Engineer: The starting design is a nanobody against bacterial ferrous iron transport protein A, with each chain numbered sequentially.

Target: MPEPSDATLGQLRGKQVVVRLRTADPDRTWDLNAELASNDHTWLQLRNPRAGQRTFAVRRDMVVDIEPGKSAAGAVAG

Starting design: EVQLVESGGGLVQPGGSLRLSCAASGVTSSVLGVGWFRQAPGKGREFVATHTLSDDGYRTNYADSVKGRFTISRDNAGNSVYLQMNSLRAEDTAVYYCLFLIIRSGGLPLLKEYWGQGTQVTVSS

How does it sit?

Analyst: Every structure and outcome here is computed, and none is measured. The binder's T50 and T52 in CDR2 and L99 and L101 in CDR3 gather around target W30, to which binder E113 hydrogen-bonds. CDR3 also runs along the target strand carrying F56, A57 and V58, with binder P109 and L111 making backbone hydrogen bonds to A57. CDR1 reaches target A51, and the framework rests against the target loop from T23 to R28. This design is our first template, the running best on which replacements are made.

Engineer: What does D55A do?

Analyst: It is level with the template by the score. In CDR2, the aspartate lies against target N33, whereas alanine gives up that contact and gains a backbone hydrogen bond to target R50. The acidic side chain appears dispensable.

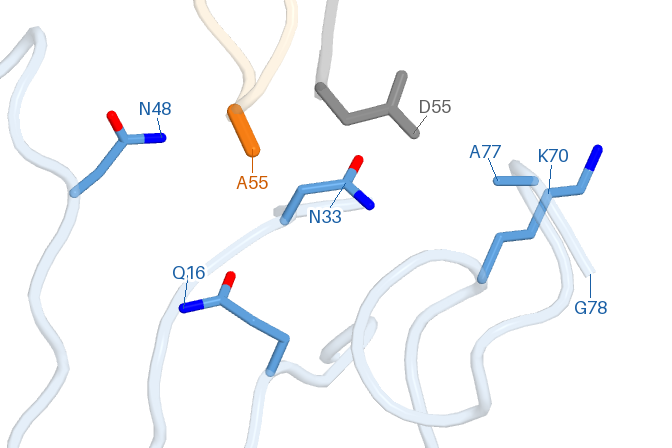
D55A is shown with the old side chain in gray, the new one in orange, and target residues including N33 and N48 in blue. Dashes in these pictures mark polar contacts in a single prediction; the text follows the consensus of the predictions, so the two can differ.

Engineer: And L53R+E113V?

Analyst: That design is far inferior by the score, with no reliable placement on the target. Binder L53 normally rests on target N48 and R50, so arginine could meet a like charge, while valine cannot make E113's hydrogen bond to target W30. Either replacement could be responsible.

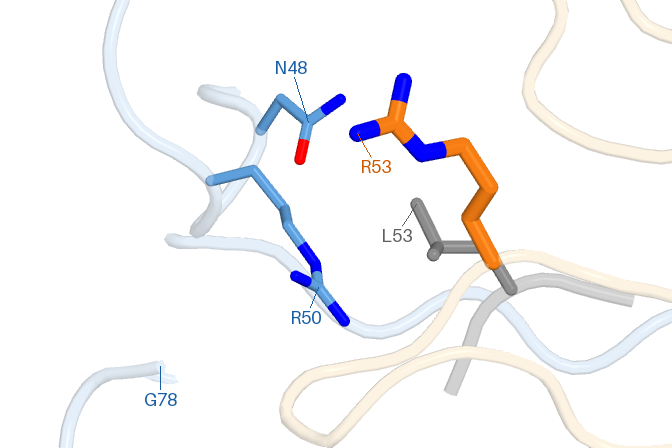
L53R is shown with target N48 and R50.

Engineer: How does L111R fare?

Analyst: By the score it is far inferior, and the prediction finds no convincing complex. The CDR3 leucine sits against target F56 and V58. A long, charged side chain is probably costly to bury on that hydrophobic surface.

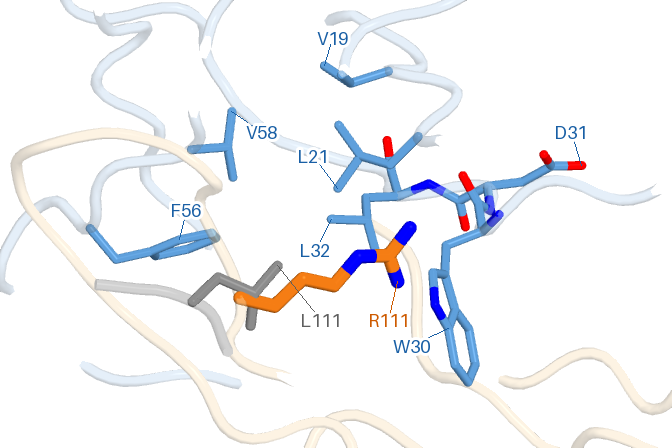
L111R is overlaid on the template's pose, among target L21, F56 and V58.

Engineer: What about D55N+L111I?

Analyst: The pair is inferior by the score. Asparagine still touches target N33, and isoleucine keeps leucine's contacts with target F56, A57 and V58, but binder L32 loses target A51. Isoleucine branches closer to the backbone and may shift the fit, though the two replacements are not separated here.

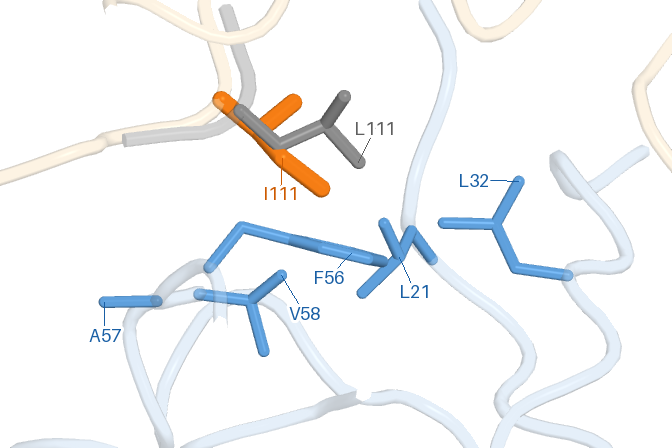
L111I is shown beside target F56, A57 and V58.

Engineer: What happens with D55E?

Analyst: It ties with the template by the score. The longer acid keeps the contact with target N33 and adds a backbone hydrogen bond to target R50. As with alanine, that bond brings no net gain.

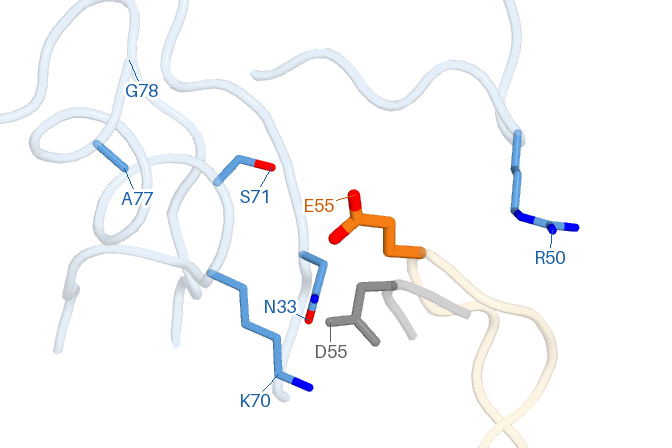
D55E is shown with target N33, R50 and K70.

Engineer: How about T50E+I103W?

Analyst: This one is far inferior by the score, and its pose is uncertain. Binder T50 lies against target W30, and binder I103 against target F56. Glutamate brings charge to one aromatic contact and tryptophan brings bulk to the other, so either might disrupt the fit.

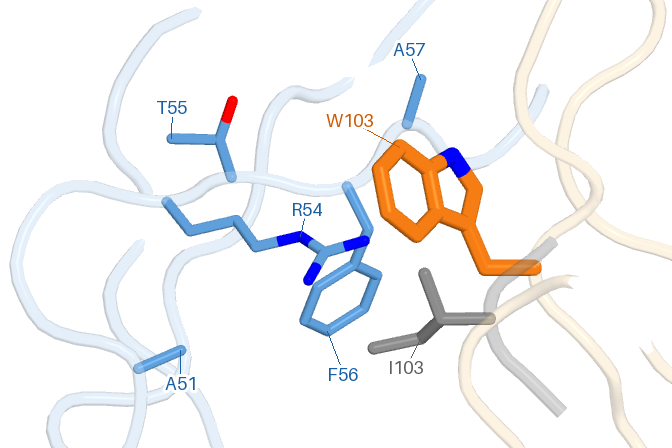
I103W is shown near target A51, R54 and F56.

Engineer: Does S54G change anything?

Analyst: By the score it is about even. This CDR2 serine only grazes target N33 and R50, and glycine grazes those and N48. Binder D55 gains a hydrogen bond to target N33, but the design is not carried forward.

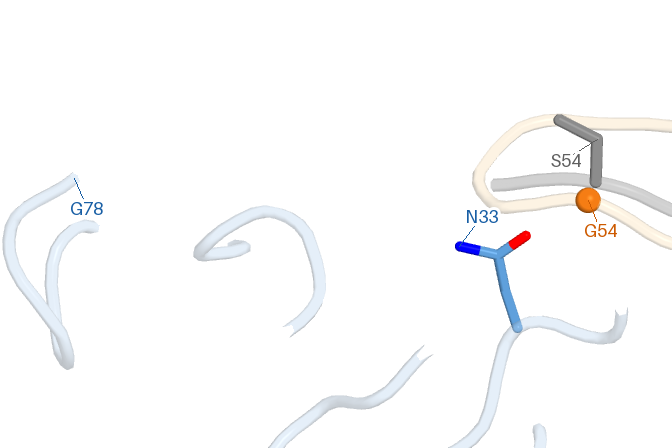
S54G is shown with target N33 and G78.

Engineer: What comes of T52V+S105R?

Analyst: It is superior by the score and becomes the template. At binder position 52, valine lies against target W30 as threonine does, with a methyl in place of the hydroxyl, which plausibly suits the aromatic ring. Neither serine nor arginine at CDR3 position 105 holds a lasting target contact. Valine offers the easier explanation, but the gain belongs to the pair.

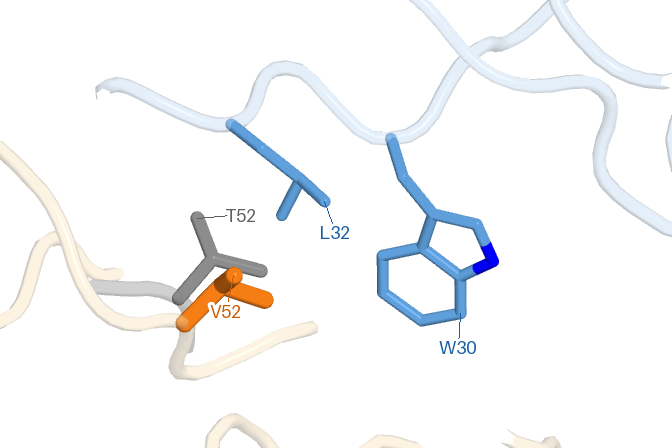
T52V is shown beside target W30 and L32.

Engineer: And S54Y+I103M?

Analyst: The design is far inferior by the score, with no dependable binding pose. In this template, binder S54 hydrogen-bonds to target N33, and binder I103 rests on target F56. Tyrosine may crowd the first site, or flexible methionine may fit the second poorly.

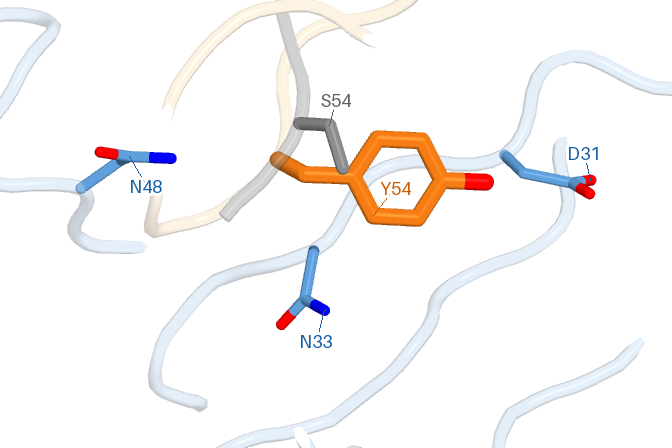
S54Y is shown with target D31, N33 and N48.

Engineer: Where does L108A+L111K land?

Analyst: It is far inferior by the score and cannot be placed with confidence. Alanine shortens a CDR3 side chain that touches target A57, while lysine puts charge where leucine meets target F56 and V58. The lysine echoes L111R, although L108A may contribute too.

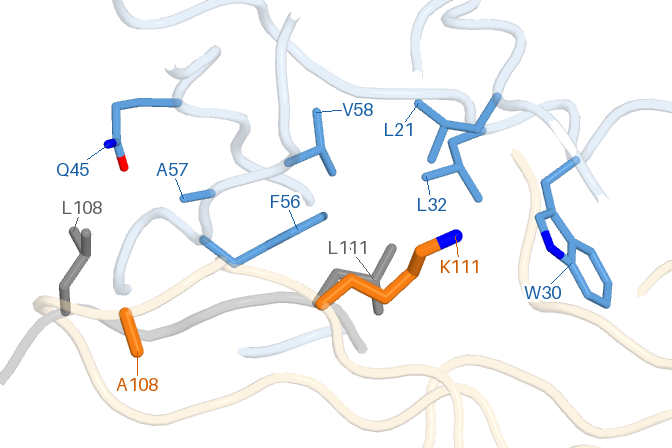
L111K and L108A are overlaid on the template's pose, near target F56, A57 and V58.

Engineer: What does S54N do?

Analyst: It matches the template by the score. Serine's hydrogen bond to target N33 becomes a simple contact, and binder D55 gains a backbone hydrogen bond to target R50. The serine's bond seems replaceable.

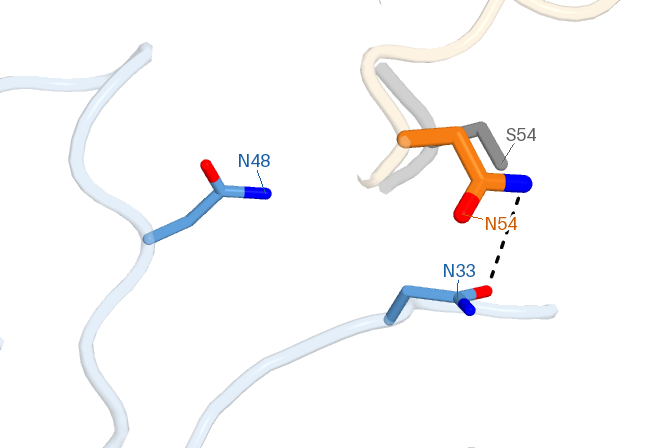
S54N is shown with target N33 and N48.

Engineer: How does P109D fare?

Analyst: By the score it is superior, so it joins the template. Proline lies against target R54 and F56. Aspartate keeps the F56 contact and the backbone hydrogen bond to target A57, and forms a salt bridge with R54. That charge pairing probably explains the gain, which comes despite binder L110 losing its contact with target A57.

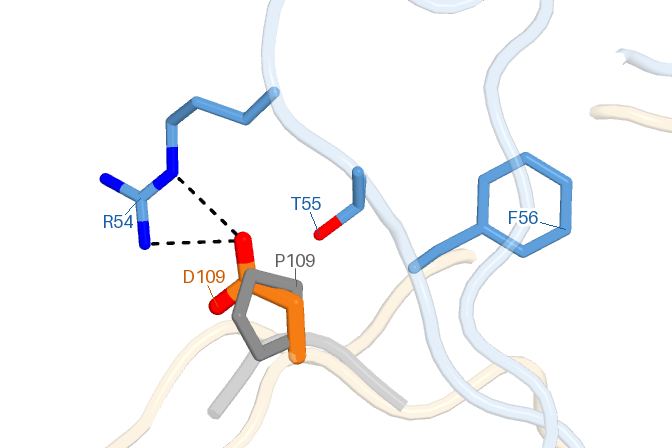
P109D is shown beside target R54, T55 and F56.

Engineer: What about D55H+L101V?

Analyst: That pair is far inferior by the score. Histidine touches target K70, whereas aspartate touches target N33. Valine at binder position 101 still meets target W30, though with a shorter side chain. Weaker packing there or the displaced CDR2 contact could matter, but the contacts do not clearly explain so large a drop.

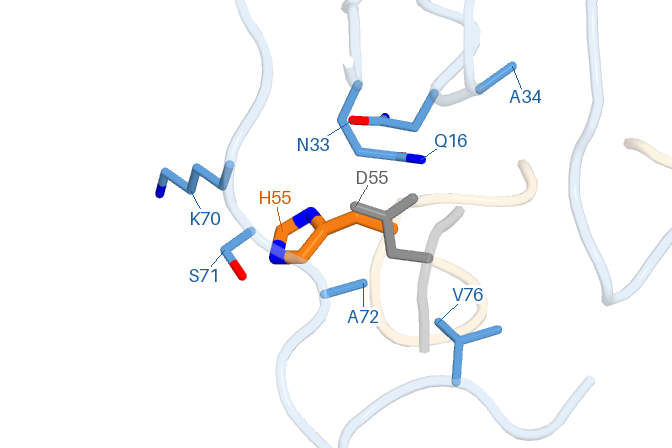
D55H is shown with target N33, K70 and S71.

Engineer: And G57E+L111I?

Analyst: It comes out inferior by the score. The CDR2 glycine just brushes target R50, and glutamate finds no stable partner. Isoleucine preserves leucine's contacts, yet the binder's L32, L53 and D55 lose the target's A51, N48 and N33, respectively. Both designs containing L111I fall back and lose the A51 contact, which casts suspicion on isoleucine without isolating it.

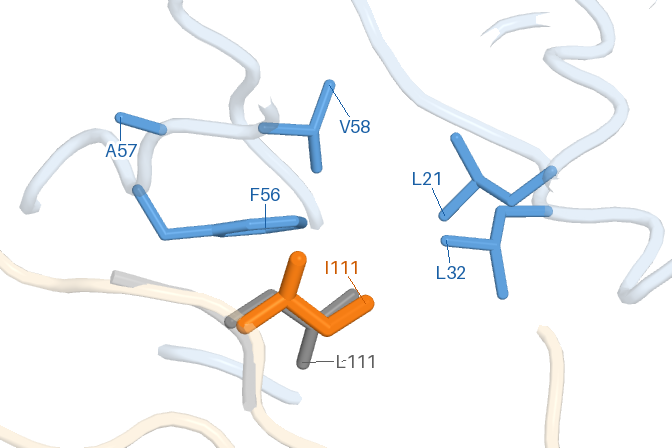
L111I is shown among target L21, F56 and V58.

Engineer: What happens with L99V?

Analyst: This design is superior by the score and takes over as the template. Like leucine, the smaller CDR3 residue lies against target W30. Elsewhere, binder R59 gains a hydrogen bond to target N33, and binder F37 loses target A24. Valine may let the binder settle more comfortably around the tryptophan, though the contacts do not establish that.

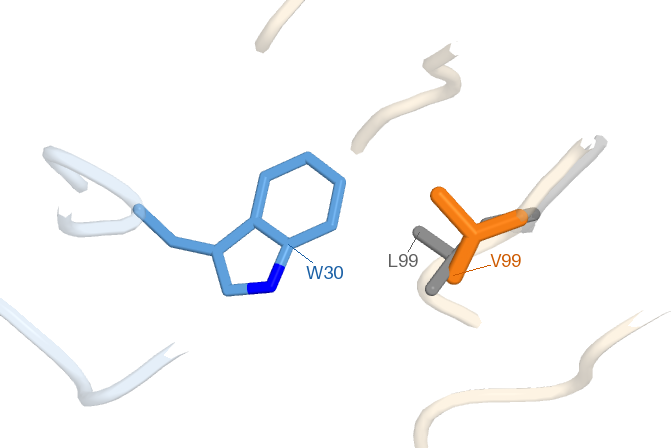
L99V is shown beside target W30.

Engineer: How does S54N behave on this template?

Analyst: It is again level by the score. Asparagine rests on target N33, which serine only skims, and binder D55 gains a backbone hydrogen bond to target R50. Binder F37 loses target W30, and binder R59 loses its bond to N33. Since the design holds up, that bond may not be the main benefit of L99V.

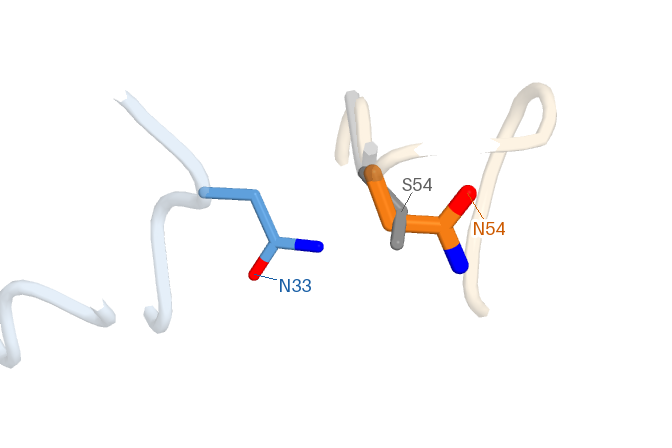
S54N is shown next to target N33.

Engineer: And D109V?

Analyst: It is inferior by the score, so aspartate stays. Valine keeps the contact with target F56 and the backbone hydrogen bond to target A57, but loses the salt bridge to target R54. Aspartate thus outperforms both proline and valine, which supports the charge pairing as the reason.

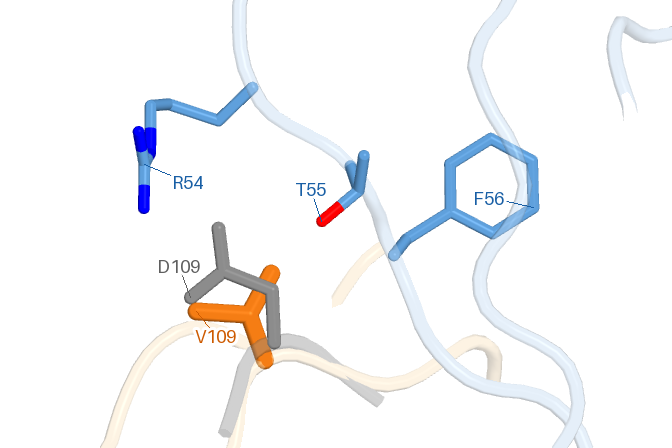
D109V is shown with target R54, T55 and F56.

Engineer: Which design is best overall, and what does this target want?

Analyst: The best carries T52V+L99V+S105R+P109D. It is far superior to the start by the score, and its interface is predicted with confidence.

Final design: EVQLVESGGGLVQPGGSLRLSCAASGVTSSVLGVGWFRQAPGKGREFVATHVLSDDGYRTNYADSVKGRFTISRDNAGNSVYLQMNSLRAEDTAVYYCVFLIIRRGGLDLLKEYWGQGTQVTVSS

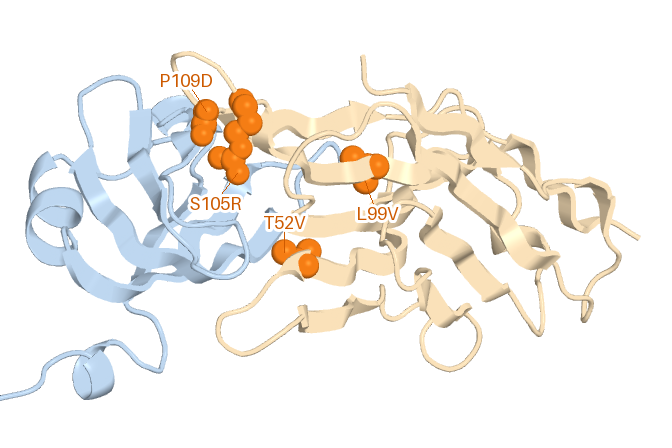
The whole final complex is shown with the target in pale blue, the binder in pale orange, and side chains that differ from the start as orange spheres.

Analyst: The predictions favor compact, uncharged side chains against target W30: the binder's T50, V52, V99 and L101, with E113 supplying a hydrogen bond. Smaller is not necessarily better, since the design containing L101V falls sharply. Along target F56 to V58, they favor hydrophobic residues at binder positions 103, 108 and 111, especially leucine at 111, alongside the backbone bonds to target A57. Binder position 109 does best with an acid facing target R54. Binder R105 ends up near that same positive charge, and its own value is unresolved.

The CDR2 edge is more forgiving, accepting glycine or asparagine at binder position 54 and alanine or glutamate at 55 without improvement. The clearest thing to avoid is positive charge at binder position 111. Isoleucine there, charge at 50, arginine at 53, loss of E113, and larger or more flexible residues at 103 also deserve caution, although each appears only in paired replacements.